# Substitutions in a minibinder against the Yersinia attachment invasion locus protein

The target is the attachment invasion locus protein of the Yersinia pseudotuberculosis complex.

Target sequence: MKKILLSYSLISCLSIVSSNIYAADENSISVGYAQSHAKADGASLGDDPQGFNLKYRYEFNDHWGIINSFAYTHKGYDFYYGNSKIGSGNIDFYSLSTGPIFRINEYVSLYGLIGAFHGESKLSLLEFDQSESFSKTAMLAGLGGQFNPYPNVVIDVSYEYSKLDDVKVGTWMLGAGYRF

Starting minibinder sequence: DEEEEEEREEMLEQLQQMIEQFAANFEIALEAFLALIDDDDDEEAKEAFVEHYEAMLEIMLGMLELAQQQQ

Predicted complex (target, then binder):
């Protein structure tokens, strides 16, 4: 079930990006900054992972379209006892999502997203020369907006939320792009 | 010409129907997600989310395929 969901999300994103679409001003591509924040039991789980977001939008008519989103964030951690490094850790977050986008007017569009969120973590302890890893995939939902200050310019802002067992992860994204 | 215009109108009507189905599935999937935030042991909501998210993906692939028929 989870593998099928992730496969569909990946196939959908690749198909849209690689499609030849000839109608003008129906496509938008944006790239941006992404920042995740993870919490467990209401407490923050350290510094925020950072990365990037890619979005692709196709407009089917004057109001409705679809939007697809990929985000990746990463954070590395070092562990110390005094001034001696005793270990390290990594966390990686991936999201793939899709949803309807509605153009309110020539300047503003709003959208919702649902999809799959995948987290990976790795912990290494230098004294034992060992590493352990953990990964989990869960559902996500998000929302956002796009602004066209000019017909061919895109400003994108969004937020995605997912829950990996006891860990709640929110991700803010801000990007800019081109409509063609 | 009249034949090309009729075919384009039929495609646009089909795309409109697909967009409506896509949005309907999105609404159901979102409701299921919100239920899972409240109770992550809700197996009915898990099944609804997966079913309707998969439907959204299938509809989106169909819309892309139909749009590619323009060229």
């Amino acid at each position: 079930m989870k593998k099928i969901l992730l496969s569909y999300s990946l196939i959908s994103c690749l198909s849209i990006v690689s499609s030849n679409i000839y109608a003008a001003d129906e496509n938008s591509i944006s790239v941006g900054y992404a920042q995740s924040h993870a919490k467990a039991d209401g407490a923050s789980l350290g510094d925020d992972p950072q990365g990037f977001n890619l979005k692709y939008r196709y407009e089917f008519n004057d109001h409705w379209g679809i939007i697809n989103s990929f985000a990746y964030t990463h954070k590395g951690y070092d562990f110390y006892y005094g001034n001696s490094k005793i270990g390290s850790g990594n966390i990686d977050f991936y999201s793939l999502s899709t949803g309807p986008i509605f153009r309110i007017n020539e300047y503003v569009s709003l959208y919702g997203l649902i999809g799959a969120f995948h987290g990976e973590s790795k912990l290494s302890l230098l004294e034992f020369d060992q590493s352990e890893s953990f990964s989990k995939t869960a559902m996500l939902a998000g929302l956002g907006g796009q602004f066209n200050p000019y017909p061919n310019v895109v400003i994108d802002v969004s937020y995605e939320y997912s829950k990996l067992d006891d860990v709640k992860v929110g991700t803010w994204m801000l990007g800019a792009g081109y409509r063609f | 010409d009249e034949e090309e215009e009729e075919e384009r109108e039929e495609m646009l009507e089909q795309l409109q129907q697909m967009i409506e189905q896509f949005a309907a599935n999105f609404e159901i999937a979102l409701e299921a997600f919100l239920a899972l935030i409240d109770d992550d042991d809700d197996e009915e909501a898990k099944e609804a989310f997966v079913e309707h998210y998969e439907a959204m993906l299938e509809i989106m692939l169909g819309m892309l395929e139909l749009a590619q028929q323009q060229q």

All structures and binding effects described here are computed predictions, and none has been measured.

## The two binder helices

Round 1 tests p.Gln68Tyr near the end of binder helix 2, where the glutamine only grazes target Ser19. The substitution is predicted to leave affinity about the same, and the starting design remains the reference, the best design so far against which each variant is compared. The tyrosine rests more fully against Ser19, but covering a small polar residue at the edge of the site probably offers little.

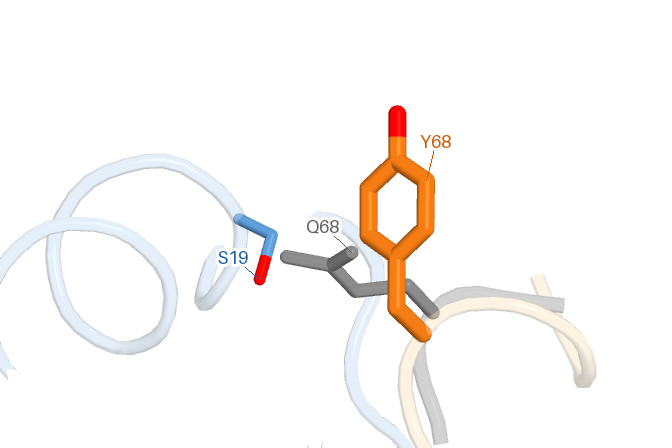
The p.Gln68Tyr substitution beside target Ser19, with the old side chain in gray, the new one in orange and the target in blue. The close-ups each come from a single predicted structure, whose polar contacts are dashed; the discussion ignores those that don't recur across predictions.

Round 2 introduces p.Phe26Tyr in helix 1, where the phenylalanine lies across target Pro100, Gly112, Leu113 and Ile114. The variant performs like the reference in the prediction, and Phe26 stays. Tyrosine reaches the same residues. Because glycine has no side chain, Gly112 likely leaves a shallow hollow that suits either flat ring, with no evident gain from the hydroxyl.

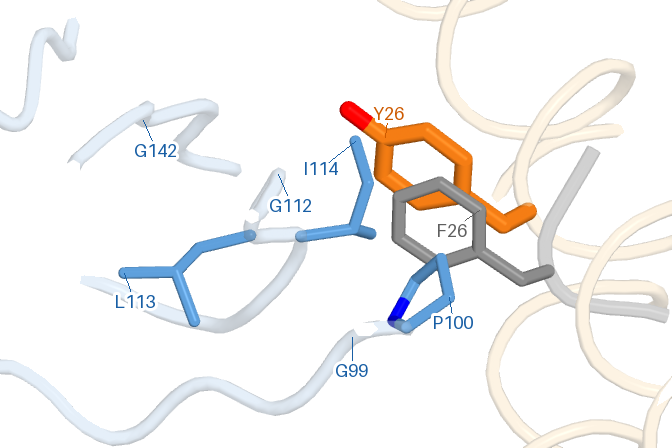
The p.Phe26Tyr substitution among target Pro100, Gly112, Leu113 and Ile114.

Round 3 makes p.Met56His in helix 2, replacing a methionine that contacts target Thr98. Per the model, this severely impairs recognition of the target, so it is dropped. The variant cannot be placed reliably on the target. A flexible, nonpolar methionine can mold itself to a threonine, whereas the rigid, polar imidazole may fit poorly or lack a hydrogen-bonding partner.

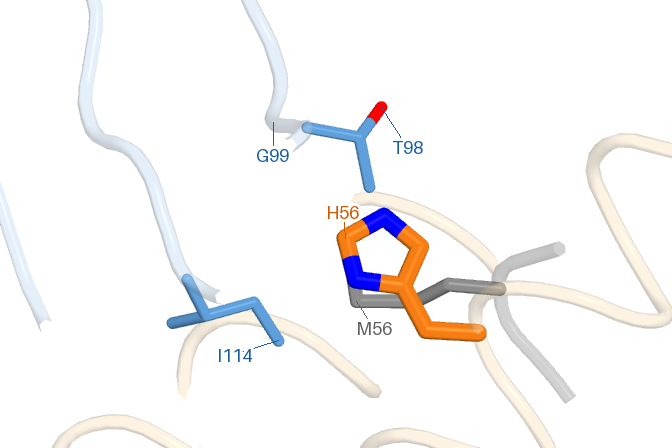
The p.Met56His substitution near target Thr98, Gly99 and Ile114.

## Around target Met139, Phe60 and Ile66

Round 4 combines p.Lys46Gln + p.Phe49His in helix 2. Both original residues touch target Met139, and Phe49 also meets target Ile114. The pair sharply decreases predicted affinity and is discarded. No dependable binding geometry emerges. A more polar ring against these nonpolar residues is a plausible cause, as is the shorter side chain at position 46, but this round cannot separate them.

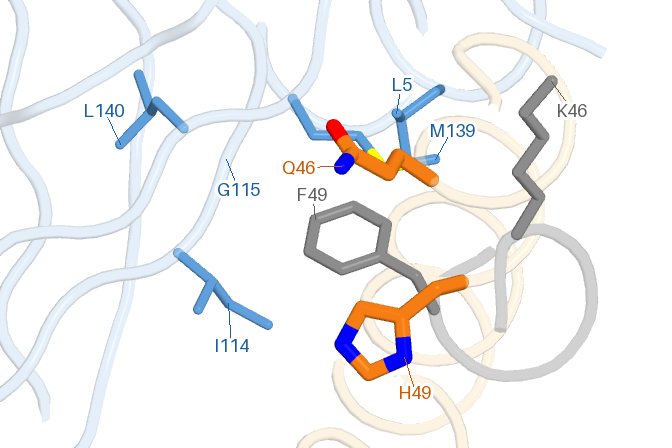
The p.Lys46Gln + p.Phe49His variant laid onto the reference pose, near target Ile114, Met139 and Leu140.

Round 5 tests p.Ile19Glu in helix 1, where the isoleucine sits against target Phe60 and Trp64. The variant falls far below the reference in the prediction, and Ile19 is retained. Its position on the target is uncertain. The likely problem is that a carboxylate gives up favorable contact with water to lie against aromatic side chains that cannot balance its charge.

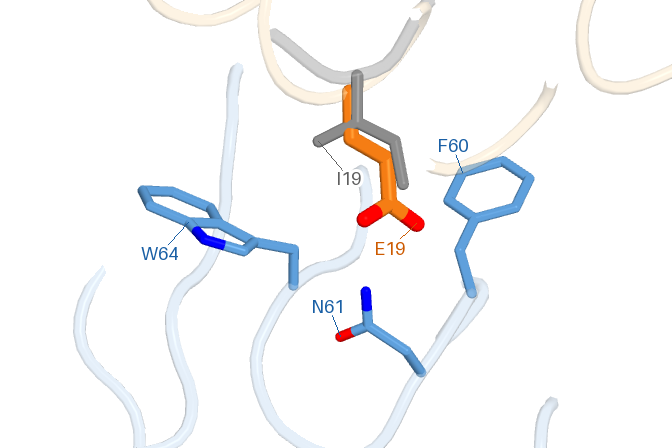
The p.Ile19Glu variant laid onto the reference pose, beside target Phe60, Asn61 and Trp64.

Round 6 applies p.Lys46Leu alone to the binder lysine that leans on target Met139. Modelled recognition is strongly impaired, and the reference is unchanged. No reliable complex is obtained, and the contacts do not explain why, since leucine would ordinarily suit a methionine neighbor. Lysine's greater reach, or its polar tip, may matter more here than hydrophobicity alone.

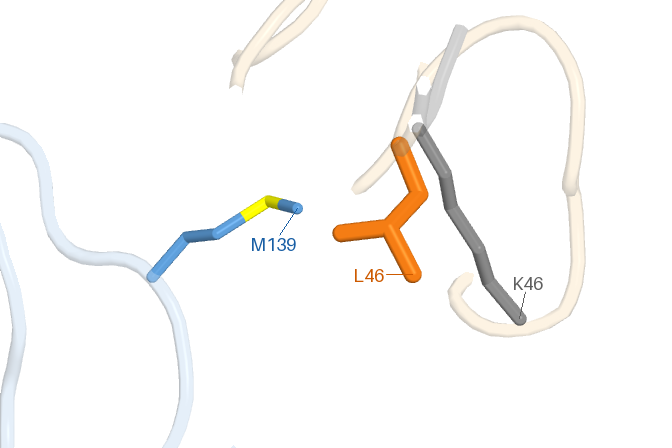
The p.Lys46Leu variant laid onto the reference pose, next to target Met139.

Round 7 introduces p.Met60Phe in helix 2, where the methionine nestles among target Ser12, Ile16, Ile66, Asn68 and Thr98. Predicted affinity drops steeply, so Met60 stays. The variant has no well-supported placement. The methionine occupies a junction between a target helix and the strands, and a broad, rigid ring is probably too bulky for a space that a slender chain can thread.

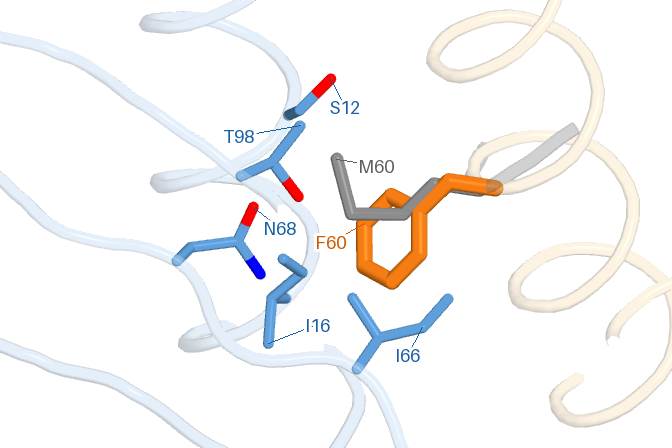
The p.Met60Phe substitution among target Ser12, Ile16, Ile66, Asn68 and Thr98.

## Along the target strands

Round 8 makes p.Ile37Met toward the end of helix 1, where the isoleucine contacts target Tyr161 and Lys163. The variant is predicted to outperform the reference and takes its place. Methionine touches the same residues, so the contacts alone do not account for the gain. Its longer, unbranched chain may settle better along the tyrosine ring and lysine stem, and methionine generally favors a helix more than isoleucine does.

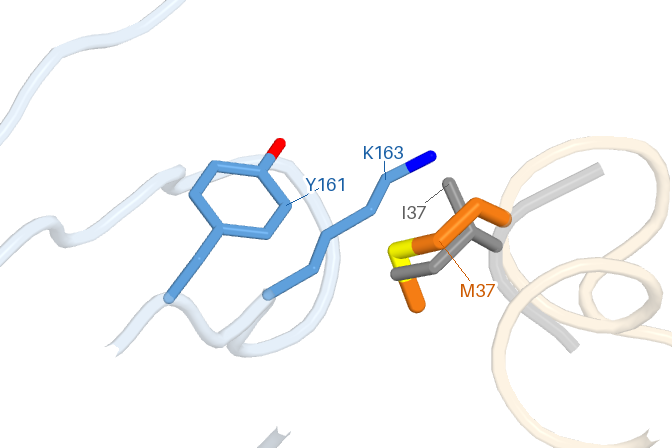
The p.Ile37Met substitution against target Tyr161 and Lys163.

Round 9 pairs p.Phe26Glu + p.Gln71Asn. Binder Phe26 covers target Pro100, Gly112, Leu113 and Ile114, while Gln71, at the binder's C terminus, just brushes target Ile21. Per the model, the pair greatly weakens recognition, and neither substitution is kept. The bound arrangement is unresolved. Replacing a ring with a charge on a nonpolar patch is the more plausible cause, although neither substitution is tested alone.

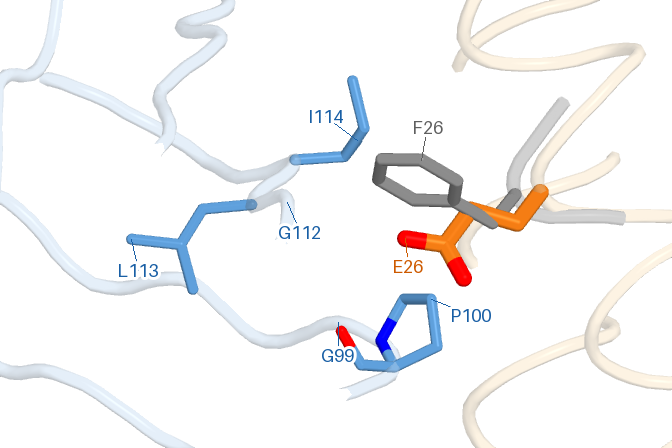
The p.Phe26Glu substitution laid onto the reference pose, over target Pro100, Gly112, Leu113 and Ile114.

Round 10 tests p.Lys46Glu, reversing the charge of the binder residue next to target Met139. The substitution causes a large decrease in predicted affinity and is not adopted. The glutamate loses Met139 and touches target Met1 instead. Since neutral leucine also fares badly, charge reversal is unlikely to be the whole explanation. Both replacements are shorter than lysine, which points tentatively to reach.

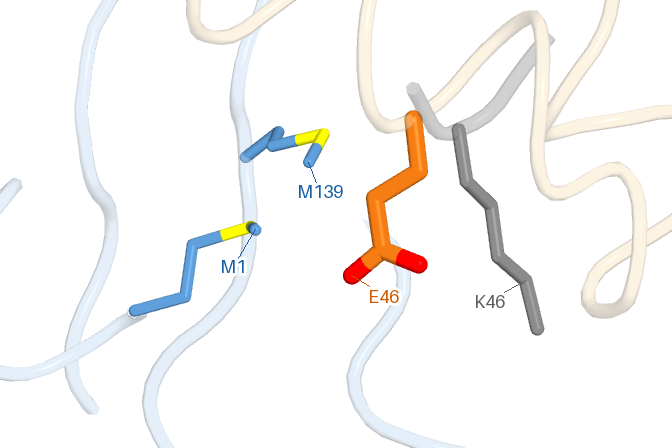
The p.Lys46Glu substitution with target Met1 and Met139.

## The Trp64 and Met139 patches of the target

Round 11 combines p.Leu15Ile + p.Ile19Met in helix 1. Both original residues contact target Phe60, and Ile19 also meets target Trp64. The variant surpasses the reference in the prediction, and both substitutions are carried forward alongside Met37. Ile15 still touches Phe60, while Met19 keeps the isoleucine's partners and extends to target Gly65, Ile66 and Pro100. This wider nonpolar coverage may explain the gain, but neither substitution can be credited on its own.

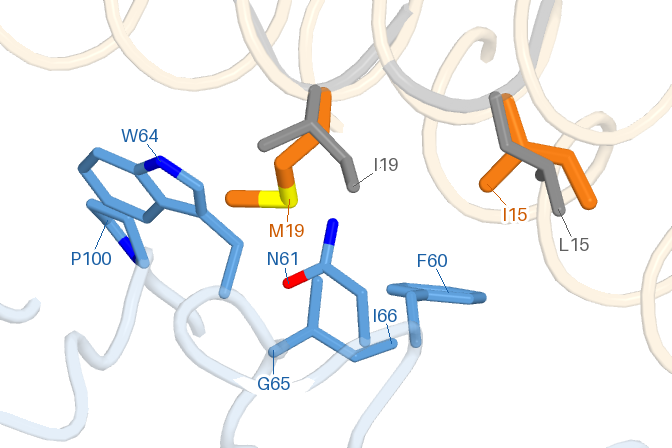
The p.Leu15Ile + p.Ile19Met substitutions near target Phe60, Trp64, Gly65, Ile66 and Pro100.

Round 12 introduces p.Ala23Ile one helical turn further on, where the alanine scarcely reaches target Pro100. Modelled recognition is enhanced, and this variant becomes the reference. The isoleucine sits against both Pro100 and target Trp64. It probably fills space that the alanine methyl group leaves open, burying more of the two rings without introducing a polar group.

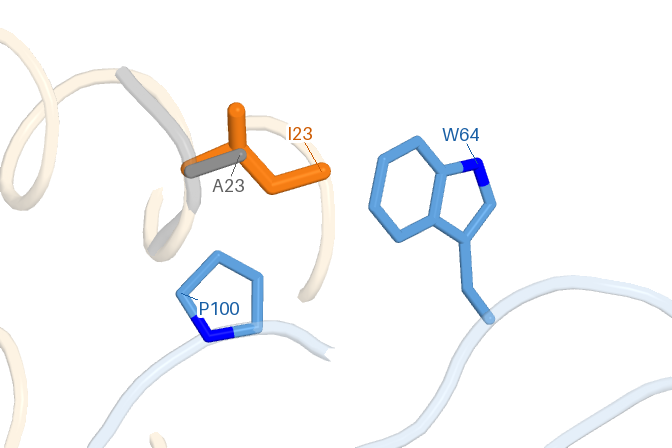
The p.Ala23Ile substitution beside target Trp64 and Pro100.

Round 13 makes p.Phe49Thr in helix 2, replacing the ring that spans target Ile114 and Met139. Predicted affinity falls markedly, and Phe49 is retained. The variant cannot be positioned with confidence. Threonine is probably too small and polar to cover this patch, and it is less favorable in a helix. A need for a large nonpolar residue would also fit the histidine-containing variant of round 4.

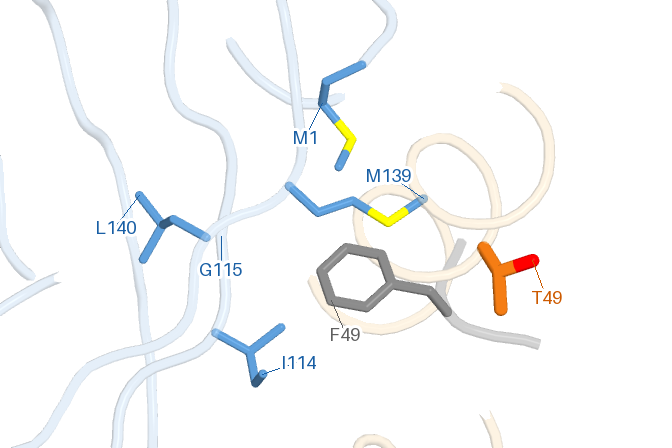
The p.Phe49Thr variant laid onto the reference pose, near target Ile114, Gly115, Met139 and Leu140.

Round 14 tests p.Lys46Tyr, again at the binder lysine that rests on target Met139. The variant is predicted to perform about as well as the reference, which keeps Lys46. Tyrosine preserves the Met139 contact, so a positive charge appears unnecessary. Lysine and tyrosine both offer a long, largely nonpolar body ending in a polar group, a combination that leucine, glutamate and glutamine do not match.

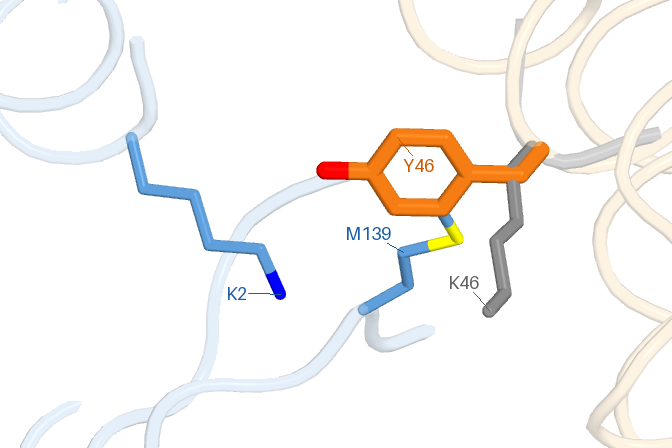
The p.Lys46Tyr substitution with target Lys2 and Met139.

Round 15 applies p.Ile23Leu to the binder isoleucine lying against target Trp64 and Pro100. Per the model, recognition is essentially unchanged, and Ile23 stays. Leucine makes the same contacts, suggesting that nonpolar bulk matters more here than where the side chain branches.

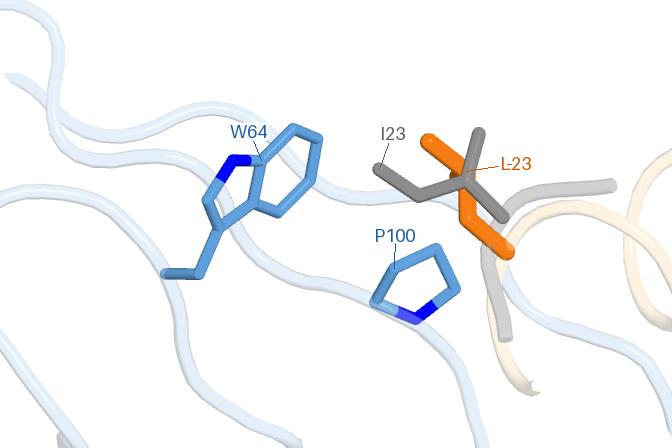
The p.Ile23Leu substitution beside target Trp64 and Pro100.

## The assembled interface

The best design overall is the reference established in round 12, carrying p.Leu15Ile + p.Ile19Met + p.Ala23Ile + p.Ile37Met, all in helix 1. Its predicted binding is far better than that of the starting design, and its interface is modelled with confidence.

Final minibinder sequence: DEEEEEEREEMLEQIQQMMEQFIANFEIALEAFLALMDDDDDEEAKEAFVEHYEAMLEIMLGMLELAQQQQ

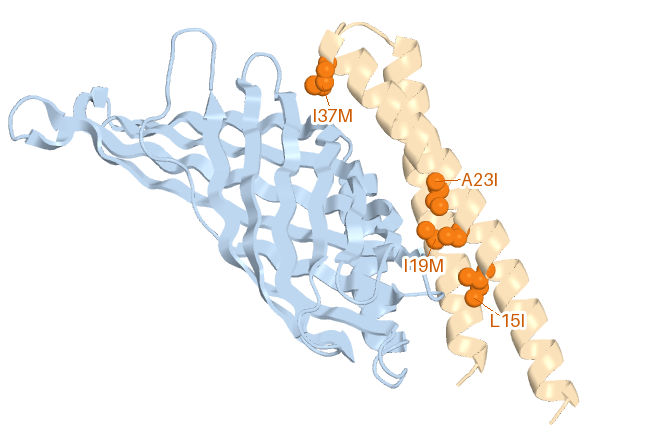
The final complex, with the target in pale blue, the binder in pale orange and the side chains that differ from the start as orange spheres.

The predictions favor a largely nonpolar binder face fitted closely to the target strands. On helix 1, they favor Ile15 together with Met19 over the target patch formed by Phe60, Trp64, Ile66 and Pro100, with isoleucine or leucine at binder position 23. Position 26 suits phenylalanine or tyrosine over target Gly112 and its neighbors, and position 37 prefers methionine to isoleucine against target Tyr161 and Lys163.

On helix 2, the predictions favor lysine or tyrosine at position 46 and phenylalanine at 49, both against target Met139. Flexible methionines suit position 56, beside target Thr98, and position 60, beside target Ile16, Ile66 and Asn68.

Other contacts in the final model remain untested by substitution. Binder Phe22 and Phe33 add aromatic coverage of the strands, binder Gln16 and Tyr53 hydrogen-bond to target Asn61 and Ser9 respectively, and binder Asp40 forms a salt bridge with target Lys163.

The predictions disfavor charged or small polar residues on the nonpolar patches, as at binder position 19 or 49 and probably 26. They also disfavor histidine at 56, phenylalanine at 60, and leucine or glutamate at 46. Added nonpolar bulk appears to help where there is room beside a nonpolar target surface, whereas tyrosine at peripheral position 68 brings no predicted gain.